# Predicted effects of binder edits at the helical face of a plasmid stabilization system protein

## The target and its site

The target is a plasmid stabilization system protein from a candidate bacterial phylum, and the sequence shown may be a single domain of it. Proteins with this annotation often belong to toxin–antitoxin modules, which help plasmids persist in dividing cells.

Target sequence: MELRFRESAVVDVRTFVTSYIEGFFELYSDTGIWSEDAILQNVFSNGEKLFRDLYDAIEMQLSGSRVLGRKKLDRGWYECRFRSGTRLIIVYYSEDKKARIRWIESMHIERKPIIF

The binder is a nanobody, a single antibody domain that reaches its target mainly through three loops, CDR1, CDR2 and CDR3.

Starting binder sequence: QVQLQESGGGLVQAGGSLRLTCALSERDVYDLLMGWFRQPPGKEREFVASLIVDIGRTHYTDSVKGRFTISRDNAENTLYLQMNSLKTEDTAVYYCAALVLSMKPPVDIPHYWGQGTQVTVSS

Here is the predicted structure of the unmutated complex.
């Protein structure tokens, strides 16, 4: 099945990334251990690497012909719950079986403190 | 493919002003975080300013607070750095940087750097 993201799922990813960056500032900027410069340089230098694992986990769980452990919801949607490392991910998706497309409709990505 | 192009660098006297521009050539990407870095002569690249695009939050390194202002034109997808009250220690190659979300399959979050623009502040 081909994976595609609805605009609502794109917004969920953007919201997660924003919360991730803000959470990093909230956790570390007041401690004196990490300057804002170091936090932002780390995010800029490692942003692609840091979020690649999220995409790989979604692709591993949802790109196959069958999604094991899915829960059927109302209105023809499904829920899939899995972990990427320690982070819980919940994906809500629908299927267009004629087109062989699995539409990712929305996501919840567990927010956790960033620990170096 | 996303590309960043800086412009607006040059030679200026101390106390002067410059405005750097970073044009993001984009298709089907969403800006998450944008910023400016600089590399002074003989030094490592260092953070200058950043903007979290969704919420408009800005951050500045201490040495530029009150003198530099980062801003973005959402309609033109252009990042600016207004540099006022320039000092000789501001002399550096300035780089634009962006963390973006590409929603074309495969979906990813790439990180891009510009080519750099020279800023030289003379006494």

Residues are numbered sequentially along each chain as shown, not by an antibody scheme. Nobody has measured binding here: the structures and the effects described are all outputs of a structure prediction model.

The site is mostly helical. Target residues V10, V13, V17, I21, F25, F44 and F51 offer nonpolar surface, F5 adds an aromatic ring from a strand, and Y55 adds another from a helix. Charged residues are set among them: E7, R14, E22 and E48. In the starting model, the binder's CDR1 and CDR2 lie along the stretch from E7 to F25, while CDR3 covers F5, F44, F51 and Y55. Each design below is compared with the current lead, meaning the best design so far.

## CDR3 over F5, F51 and Y55

The edits are M103H/V107L, both in CDR3. In the starting binder, M103 lies against the target's F5 and V10, and V107 against Y55. Assuming the binder acquires M103H/V107L, the complex with the target is predicted to be more stable, and this design becomes the current lead. H103 keeps only V10, whereas L107 now meets F5, F51 and Y55. The larger nonpolar side chain at 107 probably helps on this greasy, aromatic patch, but the two edits came together and their shares are unknown.

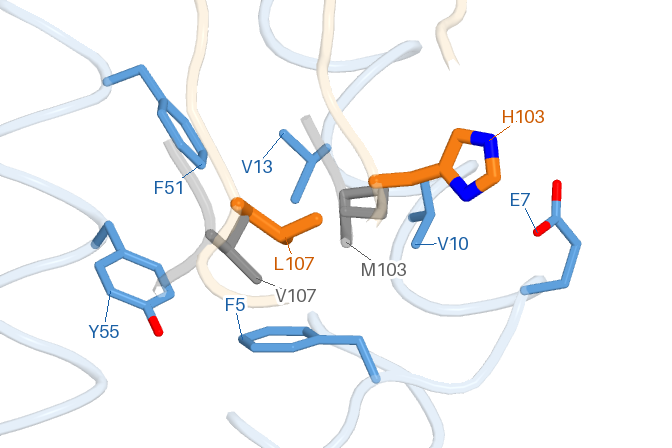
Close-up of M103H/V107L beside target residues F5, V10, F51 and Y55, with the old side chains in gray, the new ones in orange and the target's residues in blue. These views use one predicted model apiece and draw its polar contacts as dashes; some don't hold up in repeat predictions, and the text doesn't count them.

The next design carries L99I/L101F. In the current lead, L99 rests on the target's F44, and L101 touches V10, V13 and R14. For the variant L99I/L101F, the predicted affinity shows a loss, so the lead stays as it was. I99 now reaches V43, F44 and F51, and F101 reaches F5, V10, V13 and Y55. Those are more nonpolar contacts, not fewer, so they do not explain the result. The binder also shifts on the target, and its D54 loses a salt bridge with R14.

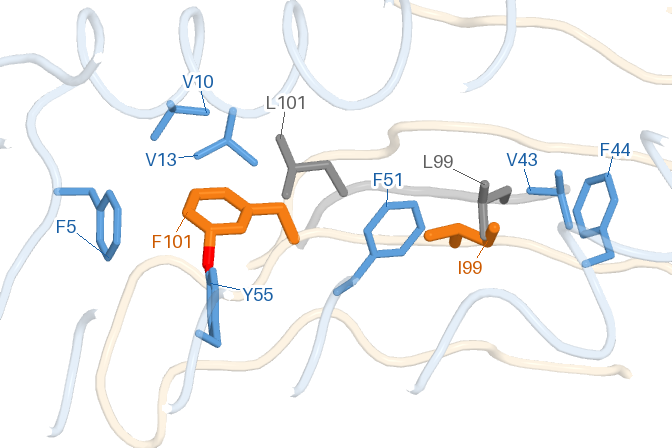
Close-up of L99I/L101F with target residues V10, V13, F44, F51 and Y55.

A98F/L107F puts two phenylalanines into CDR3. A98 makes only marginal contact with the target's F44, while L107 covers F5, F51 and Y55. A98F/L107F against the target: no effect is predicted, and the edits are not carried forward. F98 remains marginal at F44. F107 holds F5 and F51, adds V10 and gives up Y55, while H103 loses its contact with V10. Exchanging one large nonpolar side chain for another at 107 may simply preserve the character of the contact.

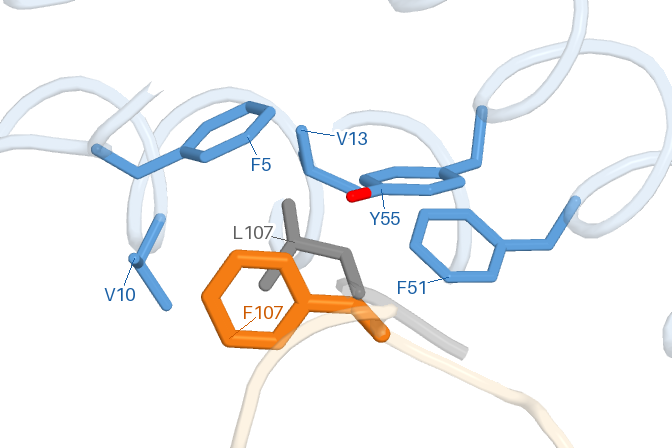
Close-up of L107F with target residues F5, V10, F51 and Y55.

## The F44 and E48 corner

S50T/L99I pairs a CDR2 edit with a CDR3 edit. S50 sits against the target's L40, and L99 against F44. Once S50T/L99I is introduced, the binder is predicted to become a weaker binder, and the lead is unchanged. T50 leaves L40 and only grazes F25, while I99 keeps F44. Nearby, I52 loses F25 and H103 loses V10, although H111 gains contact with E48. The thinner nonpolar contact may matter, but the design cannot say which edit is responsible.

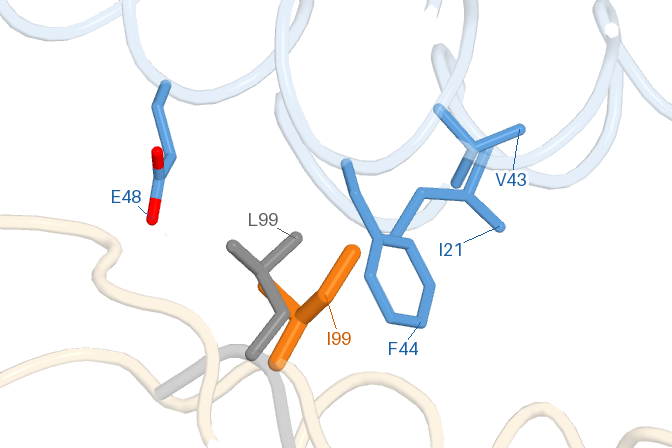
Close-up of L99I with target residues V43, F44 and E48.

H111T is a single edit near the end of CDR3. H111 lies on the target's F44 and hydrogen-bonds to E48. Introduce H111T and what you get, according to the model, is no shift in binding, so H111 stays in the lead. T111 still touches F44, and its side chain now hydrogen-bonds to the F44 backbone instead of to E48. One polar contact replacing another could account for the parity. The model also drops the salt bridge between the binder's D54 and the target's R14, without a visible penalty.

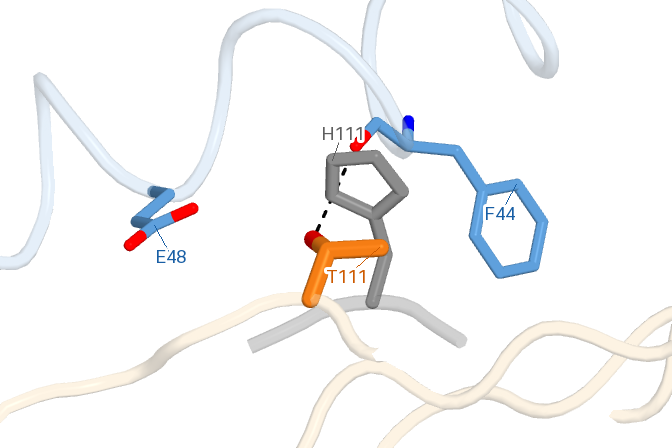
Close-up of H111T with target residues F44 and E48.

D108F/H111L makes two CDR3 positions nonpolar. D108 is only marginally in contact with the target's F51, and H111 has the F44 and E48 contacts just described. Note re D108F/H111L: it is predicted to weaken affinity for the target, and the lead stands. F108 settles against R52. L111 touches F44 and E48, and its backbone hydrogen-bonds to E48, but the side-chain hydrogen bond is gone. A nonpolar side chain is a poor partner for an acid, which may contribute, though F108 could be equally to blame.

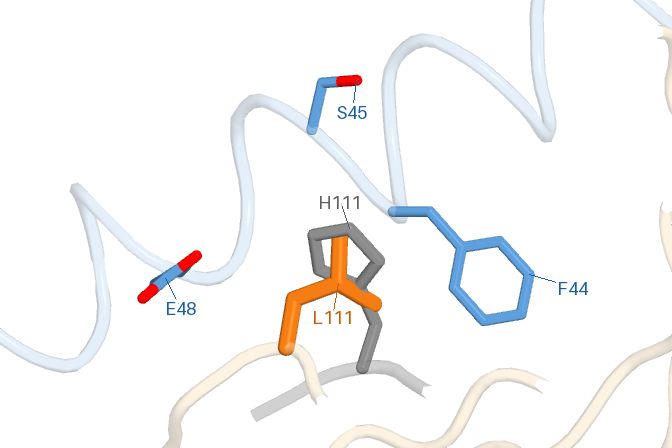
Close-up of H111L with target residues F44 and E48.

A97G is a single edit at the start of CDR3, where A97 presses its small methyl group against the target's F44. Assuming the binder acquires A97G, the complex with the target is predicted to be less stable, and A97 is retained. G97 hardly meets F44, even though the side chain of H111 gains a hydrogen bond to the F44 backbone. With no side chain, glycine gives up nonpolar contact with the ring, which is the likely reason.

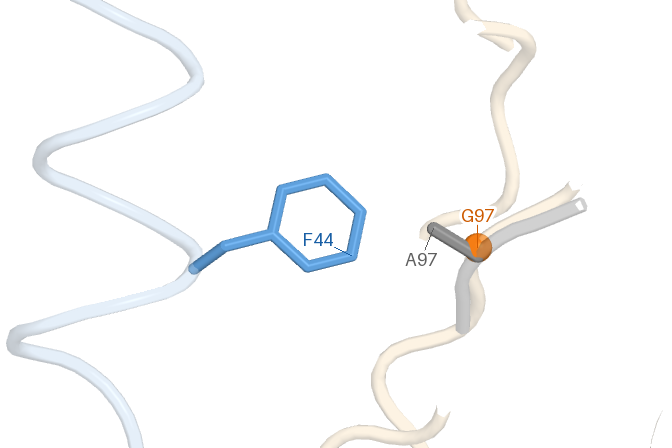
Close-up of A97G with target residue F44.

P110Q changes the residue just before H111. P110 lies at the margin of the target's E48. For the variant P110Q, the predicted affinity shows a gain, and Q110 joins H103 and L107 in the current lead. Q110 itself is still marginal at E48. The visible change is next door: H111 now lies against E48 and its backbone hydrogen-bonds to that residue, while F37 loses F44. The benefit may therefore be indirect, through a better-placed H111.

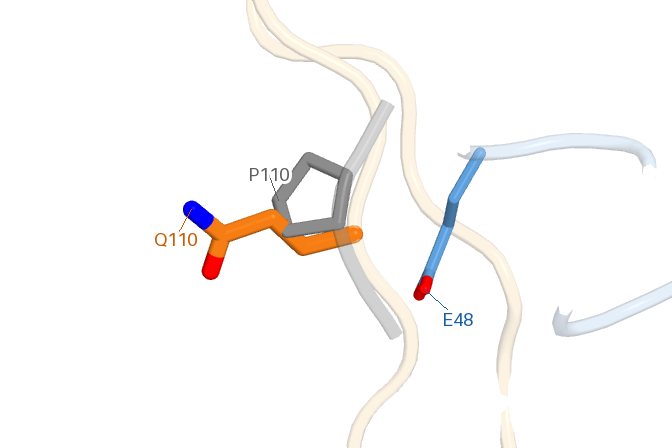
Close-up of P110Q with target residue E48.

## From E7 to the F51 patch

Y30F tests a single hydroxyl group in CDR1. Y30 hydrogen-bonds to the target's E7 and lies against V10 and R14. Y30F against the target: no effect is predicted, and Y30 stays. F30 loses the hydrogen bond, keeps V10 and R14, and adds V11. The aromatic ring seems to matter more here than the hydroxyl.

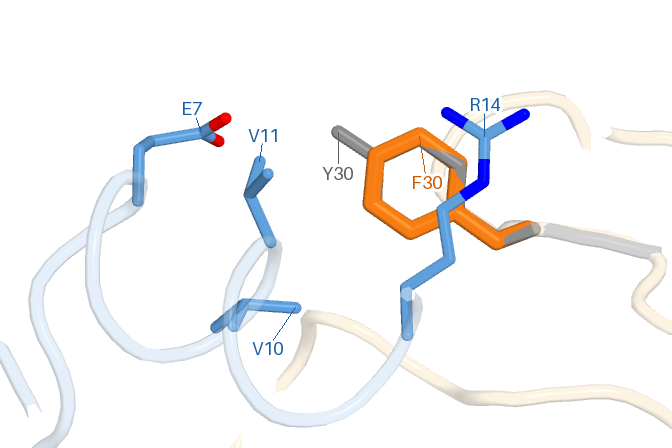
Close-up of Y30F with target residues E7, V10, V11 and R14.

L107Y/I109N returns to CDR3. In the current lead, L107 touches the target's F5, V10 and F51, and I109 touches V17 and F51. Once L107Y/I109N is introduced, the binder is predicted to become a far weaker binder, and neither edit is kept. Y107 meets R4, F5 and Y55. N109 contacts E48 and F51, and its side chain hydrogen-bonds to the G47 backbone. The whole binder shifts, and contacts from I52 to E22 and from L99 to F44 disappear. Putting polar groups where V10, V17 and F51 offer nonpolar surface is a plausible cause, but the two edits cannot be separated.

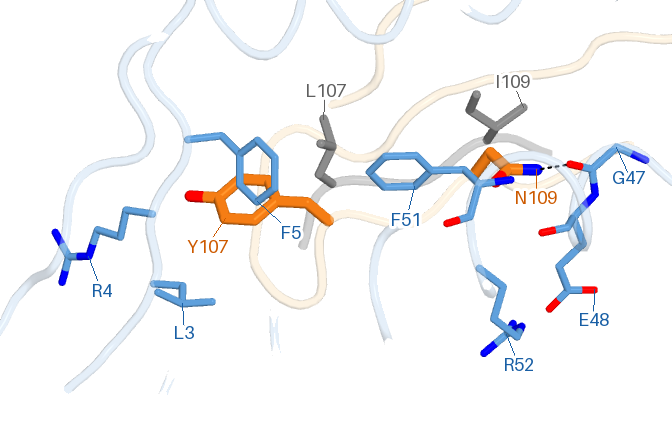
Close-up of L107Y/I109N with target residues R4, F5, G47, E48 and F51.

## CDR2 and the end of CDR3

I55N/H111N places asparagine in both loops. I55 lies against the target's E22. H111 touches F44 and E48, with hydrogen bonds to E48 from both its backbone and its side chain. Introduce I55N/H111N and what you get is a predicted decline in binding, so both original residues remain. N55 hydrogen-bonds to E22, and the side chain of N111 hydrogen-bonds to the F44 backbone, but the contacts with E48 are lost and the binder shifts. That loss may contribute. It is not a full explanation, since H111T also gave up E48 in an earlier lead without a predicted cost.

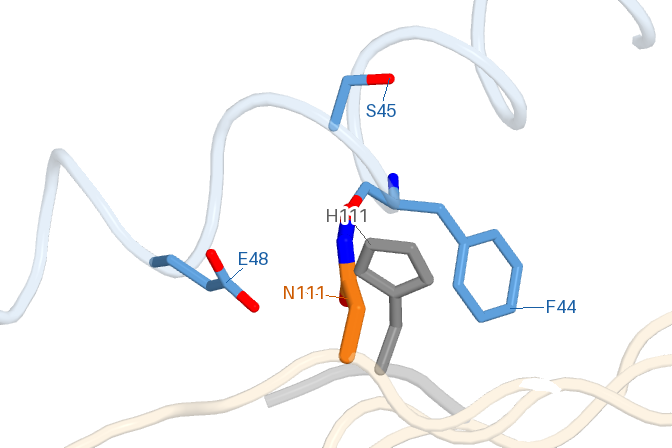
Close-up of H111N with target residues F44 and E48.

D54L/H111T combines a new CDR2 edit with a familiar CDR3 one. D54 forms a salt bridge with the target's R14, and H111 holds F44 and E48 as before. Note re D54L/H111T: the model expects it to weaken affinity for the target, and the lead does not change. L54 still touches R14 but can no longer pair with its charge. T111 keeps F44 and a backbone hydrogen bond to E48. Since H111T alone was neutral in an earlier lead, suspicion falls on the lost charge pair, but the binder also shifts and the case is not closed.

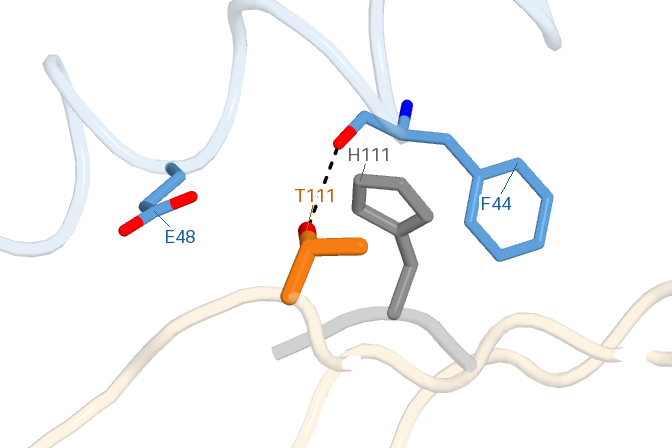
Close-up of H111T, from the design D54L/H111T, with target residues F44 and E48.

I52K/D54S changes two neighbors in CDR2. I52 nestles among the target's I21, E22 and F25, and D54 pairs with R14. Assuming the binder acquires I52K/D54S, the complex with the target is predicted to be far less stable, and the lead is kept. The model no longer places the binder with any confidence, so there are no new contacts to interpret. A charged lysine suits the nonpolar I21 and F25 poorly, and serine cannot replace the charge of D54. Either change, or both, could be behind the collapse.

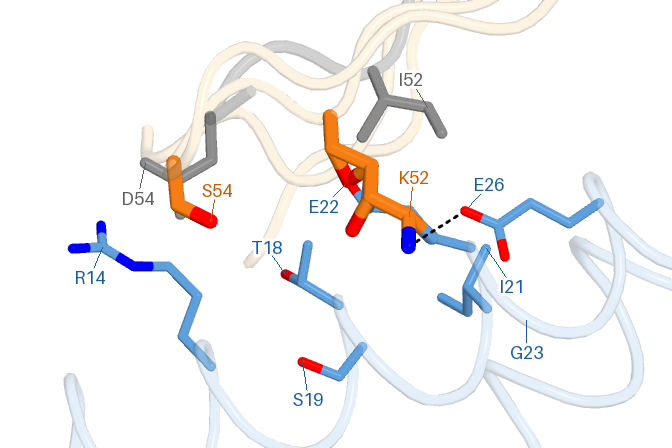
Close-up of I52K/D54S with target residues R14, I21, E22 and F25.

I55V/I109L makes two conservative changes, one in CDR2 and one in CDR3. I55 touches the target's E22, and I109 touches V17 and F51. For the variant I55V/I109L, the predicted affinity shows a gain, and both edits enter the current lead. V55 and L109 keep exactly the same partners. Elsewhere, L107 gains V13 while L101 loses V10. Both positions stay nonpolar, which is consistent with the site, but the contacts do not explain why this pair does better.

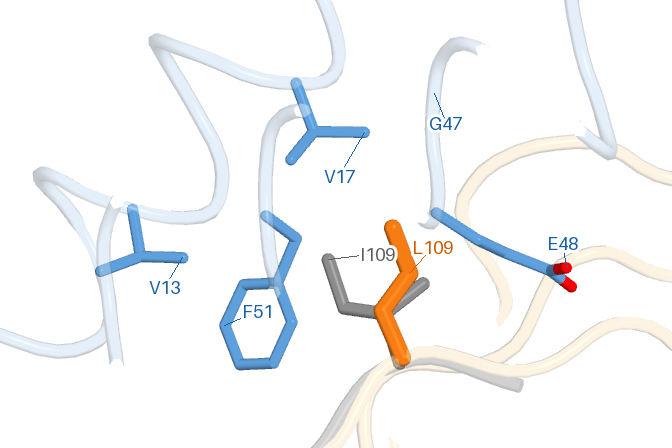
Close-up of I109L with target residues V17 and F51.

## CDR1 and CDR2 from R14 to F25

L32H/I52L edits one residue in each loop. L32 lies on the target's R14 and V17, and I52 on I21, E22 and F25. L32H/I52L against the target: strongly unfavorable, by prediction, and the lead is unchanged. H32 touches R14, V17 and I21 and hydrogen-bonds to T18. L52 gains T18 but loses F25. Farther off, L101 and L107 both lose V13. A polar ring beside V17 may be unwelcome, yet the local contacts look too good to explain so large a drop.

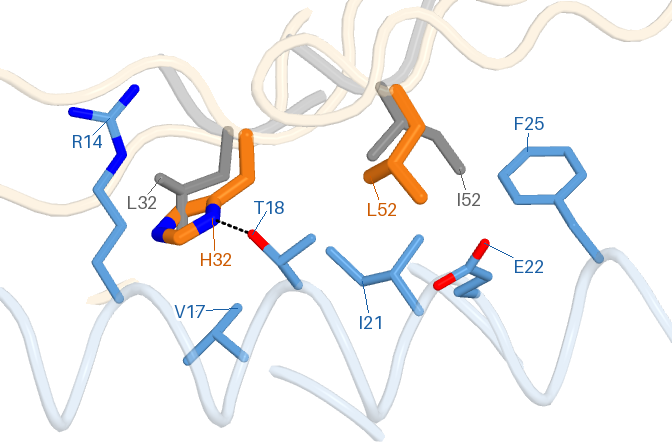
Close-up of L32H/I52L with target residues R14, V17, T18, I21 and F25.

H59Y is a single edit in CDR2, where H59 lies against the target's F25. Once H59Y is introduced, the binder is predicted to become neither a tighter nor a weaker binder, and H59 stays. Y59 keeps F25, adds E26 and S29, and hydrogen-bonds to E26. The binder's R57 also gains a salt bridge with E26, while I52 loses F25. The new polar contacts, at the edge of the site, may be offset by that nonpolar loss.

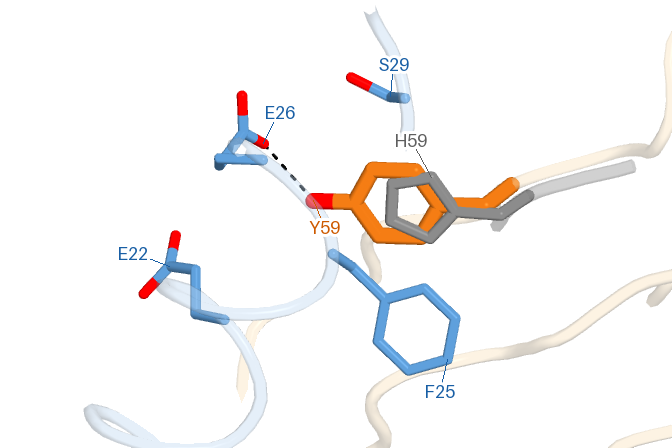
Close-up of H59Y with target residues F25, E26 and S29.

L32M/L99I edits CDR1 and CDR3. L32 covers the target's R14 and V17, and L99 covers F44. Introduce L32M/L99I and what you get is a predicted decline in binding, so neither edit is adopted. M32 keeps both partners, and I99 keeps F44 and adds V43. The losses are elsewhere: Y30 no longer hydrogen-bonds to E7, L33 leaves V43 and H103 leaves V10. The edited residues' own contacts do not explain the decline.

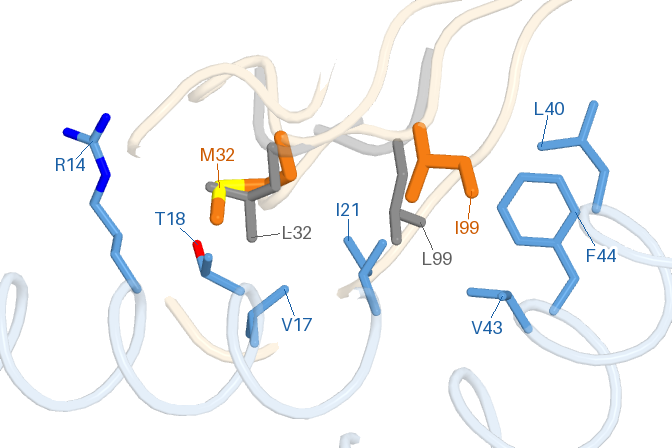
Close-up of L32M/L99I with target residues R14, V17, V43 and F44.

## The final design

The last lead, and the best design overall, carries M103H, V107L, P110Q, I55V and I109L. It is predicted to bind far better than the starting binder, and the model is confident of its interface.

Final binder sequence: QVQLQESGGGLVQAGGSLRLTCALSERDVYDLLMGWFRQPPGKEREFVASLIVDVGRTHYTDSVKGRFTISRDNAENTLYLQMNSLKTEDTAVYYCAALVLSHKPPLDLQHYWGQGTQVTVSS

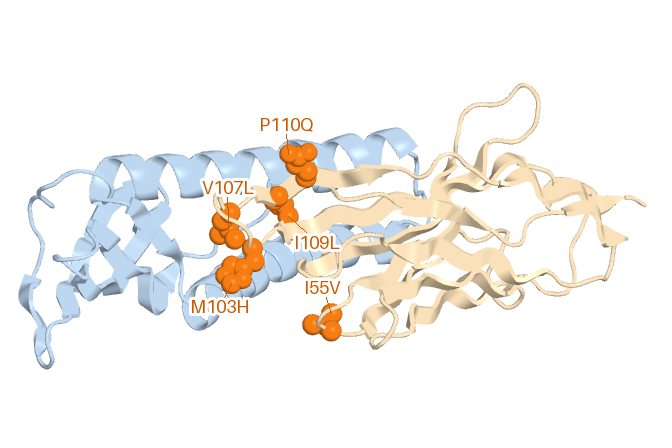
The whole final complex, with the target in pale blue, the binder in pale orange and the side chains that differ from the start as orange spheres.

## What this target wants from a binder

The predictions favor a nonpolar core with a few well-placed polar contacts. In CDR3, position 107 wants a large nonpolar side chain against F5, F51 and Y55: leucine is in the lead, phenylalanine looks equivalent, and tyrosine appears only in a much weaker pair. Position 109 wants leucine near V17 and F51, and asparagine there is a risk. Leucine is the safer choice at 99, since isoleucine occurs in three weaker designs, though never alone. Alanine at 97 is better supported, because glycine was tested by itself and lost.

At the F44 and E48 corner, position 111 favors a side chain that can hydrogen-bond. Histidine serves well and threonine matched it when tested alone, but asparagine came out weaker in a pair, so polarity is not enough by itself. Glutamine at 110 helps on its own.

Along the helical stretch from E7 to F25, keep an aromatic ring at 30, leucine at 32 and isoleucine at 52. Keep an acid at 54 to face R14, although the evidence for it comes only from paired edits. Position 59 accepts histidine or tyrosine.

What to avoid is polar or charged groups facing the nonpolar surface, and counting contacts as if each one added affinity. Several designs gained contacts and were still predicted to be no better, or worse.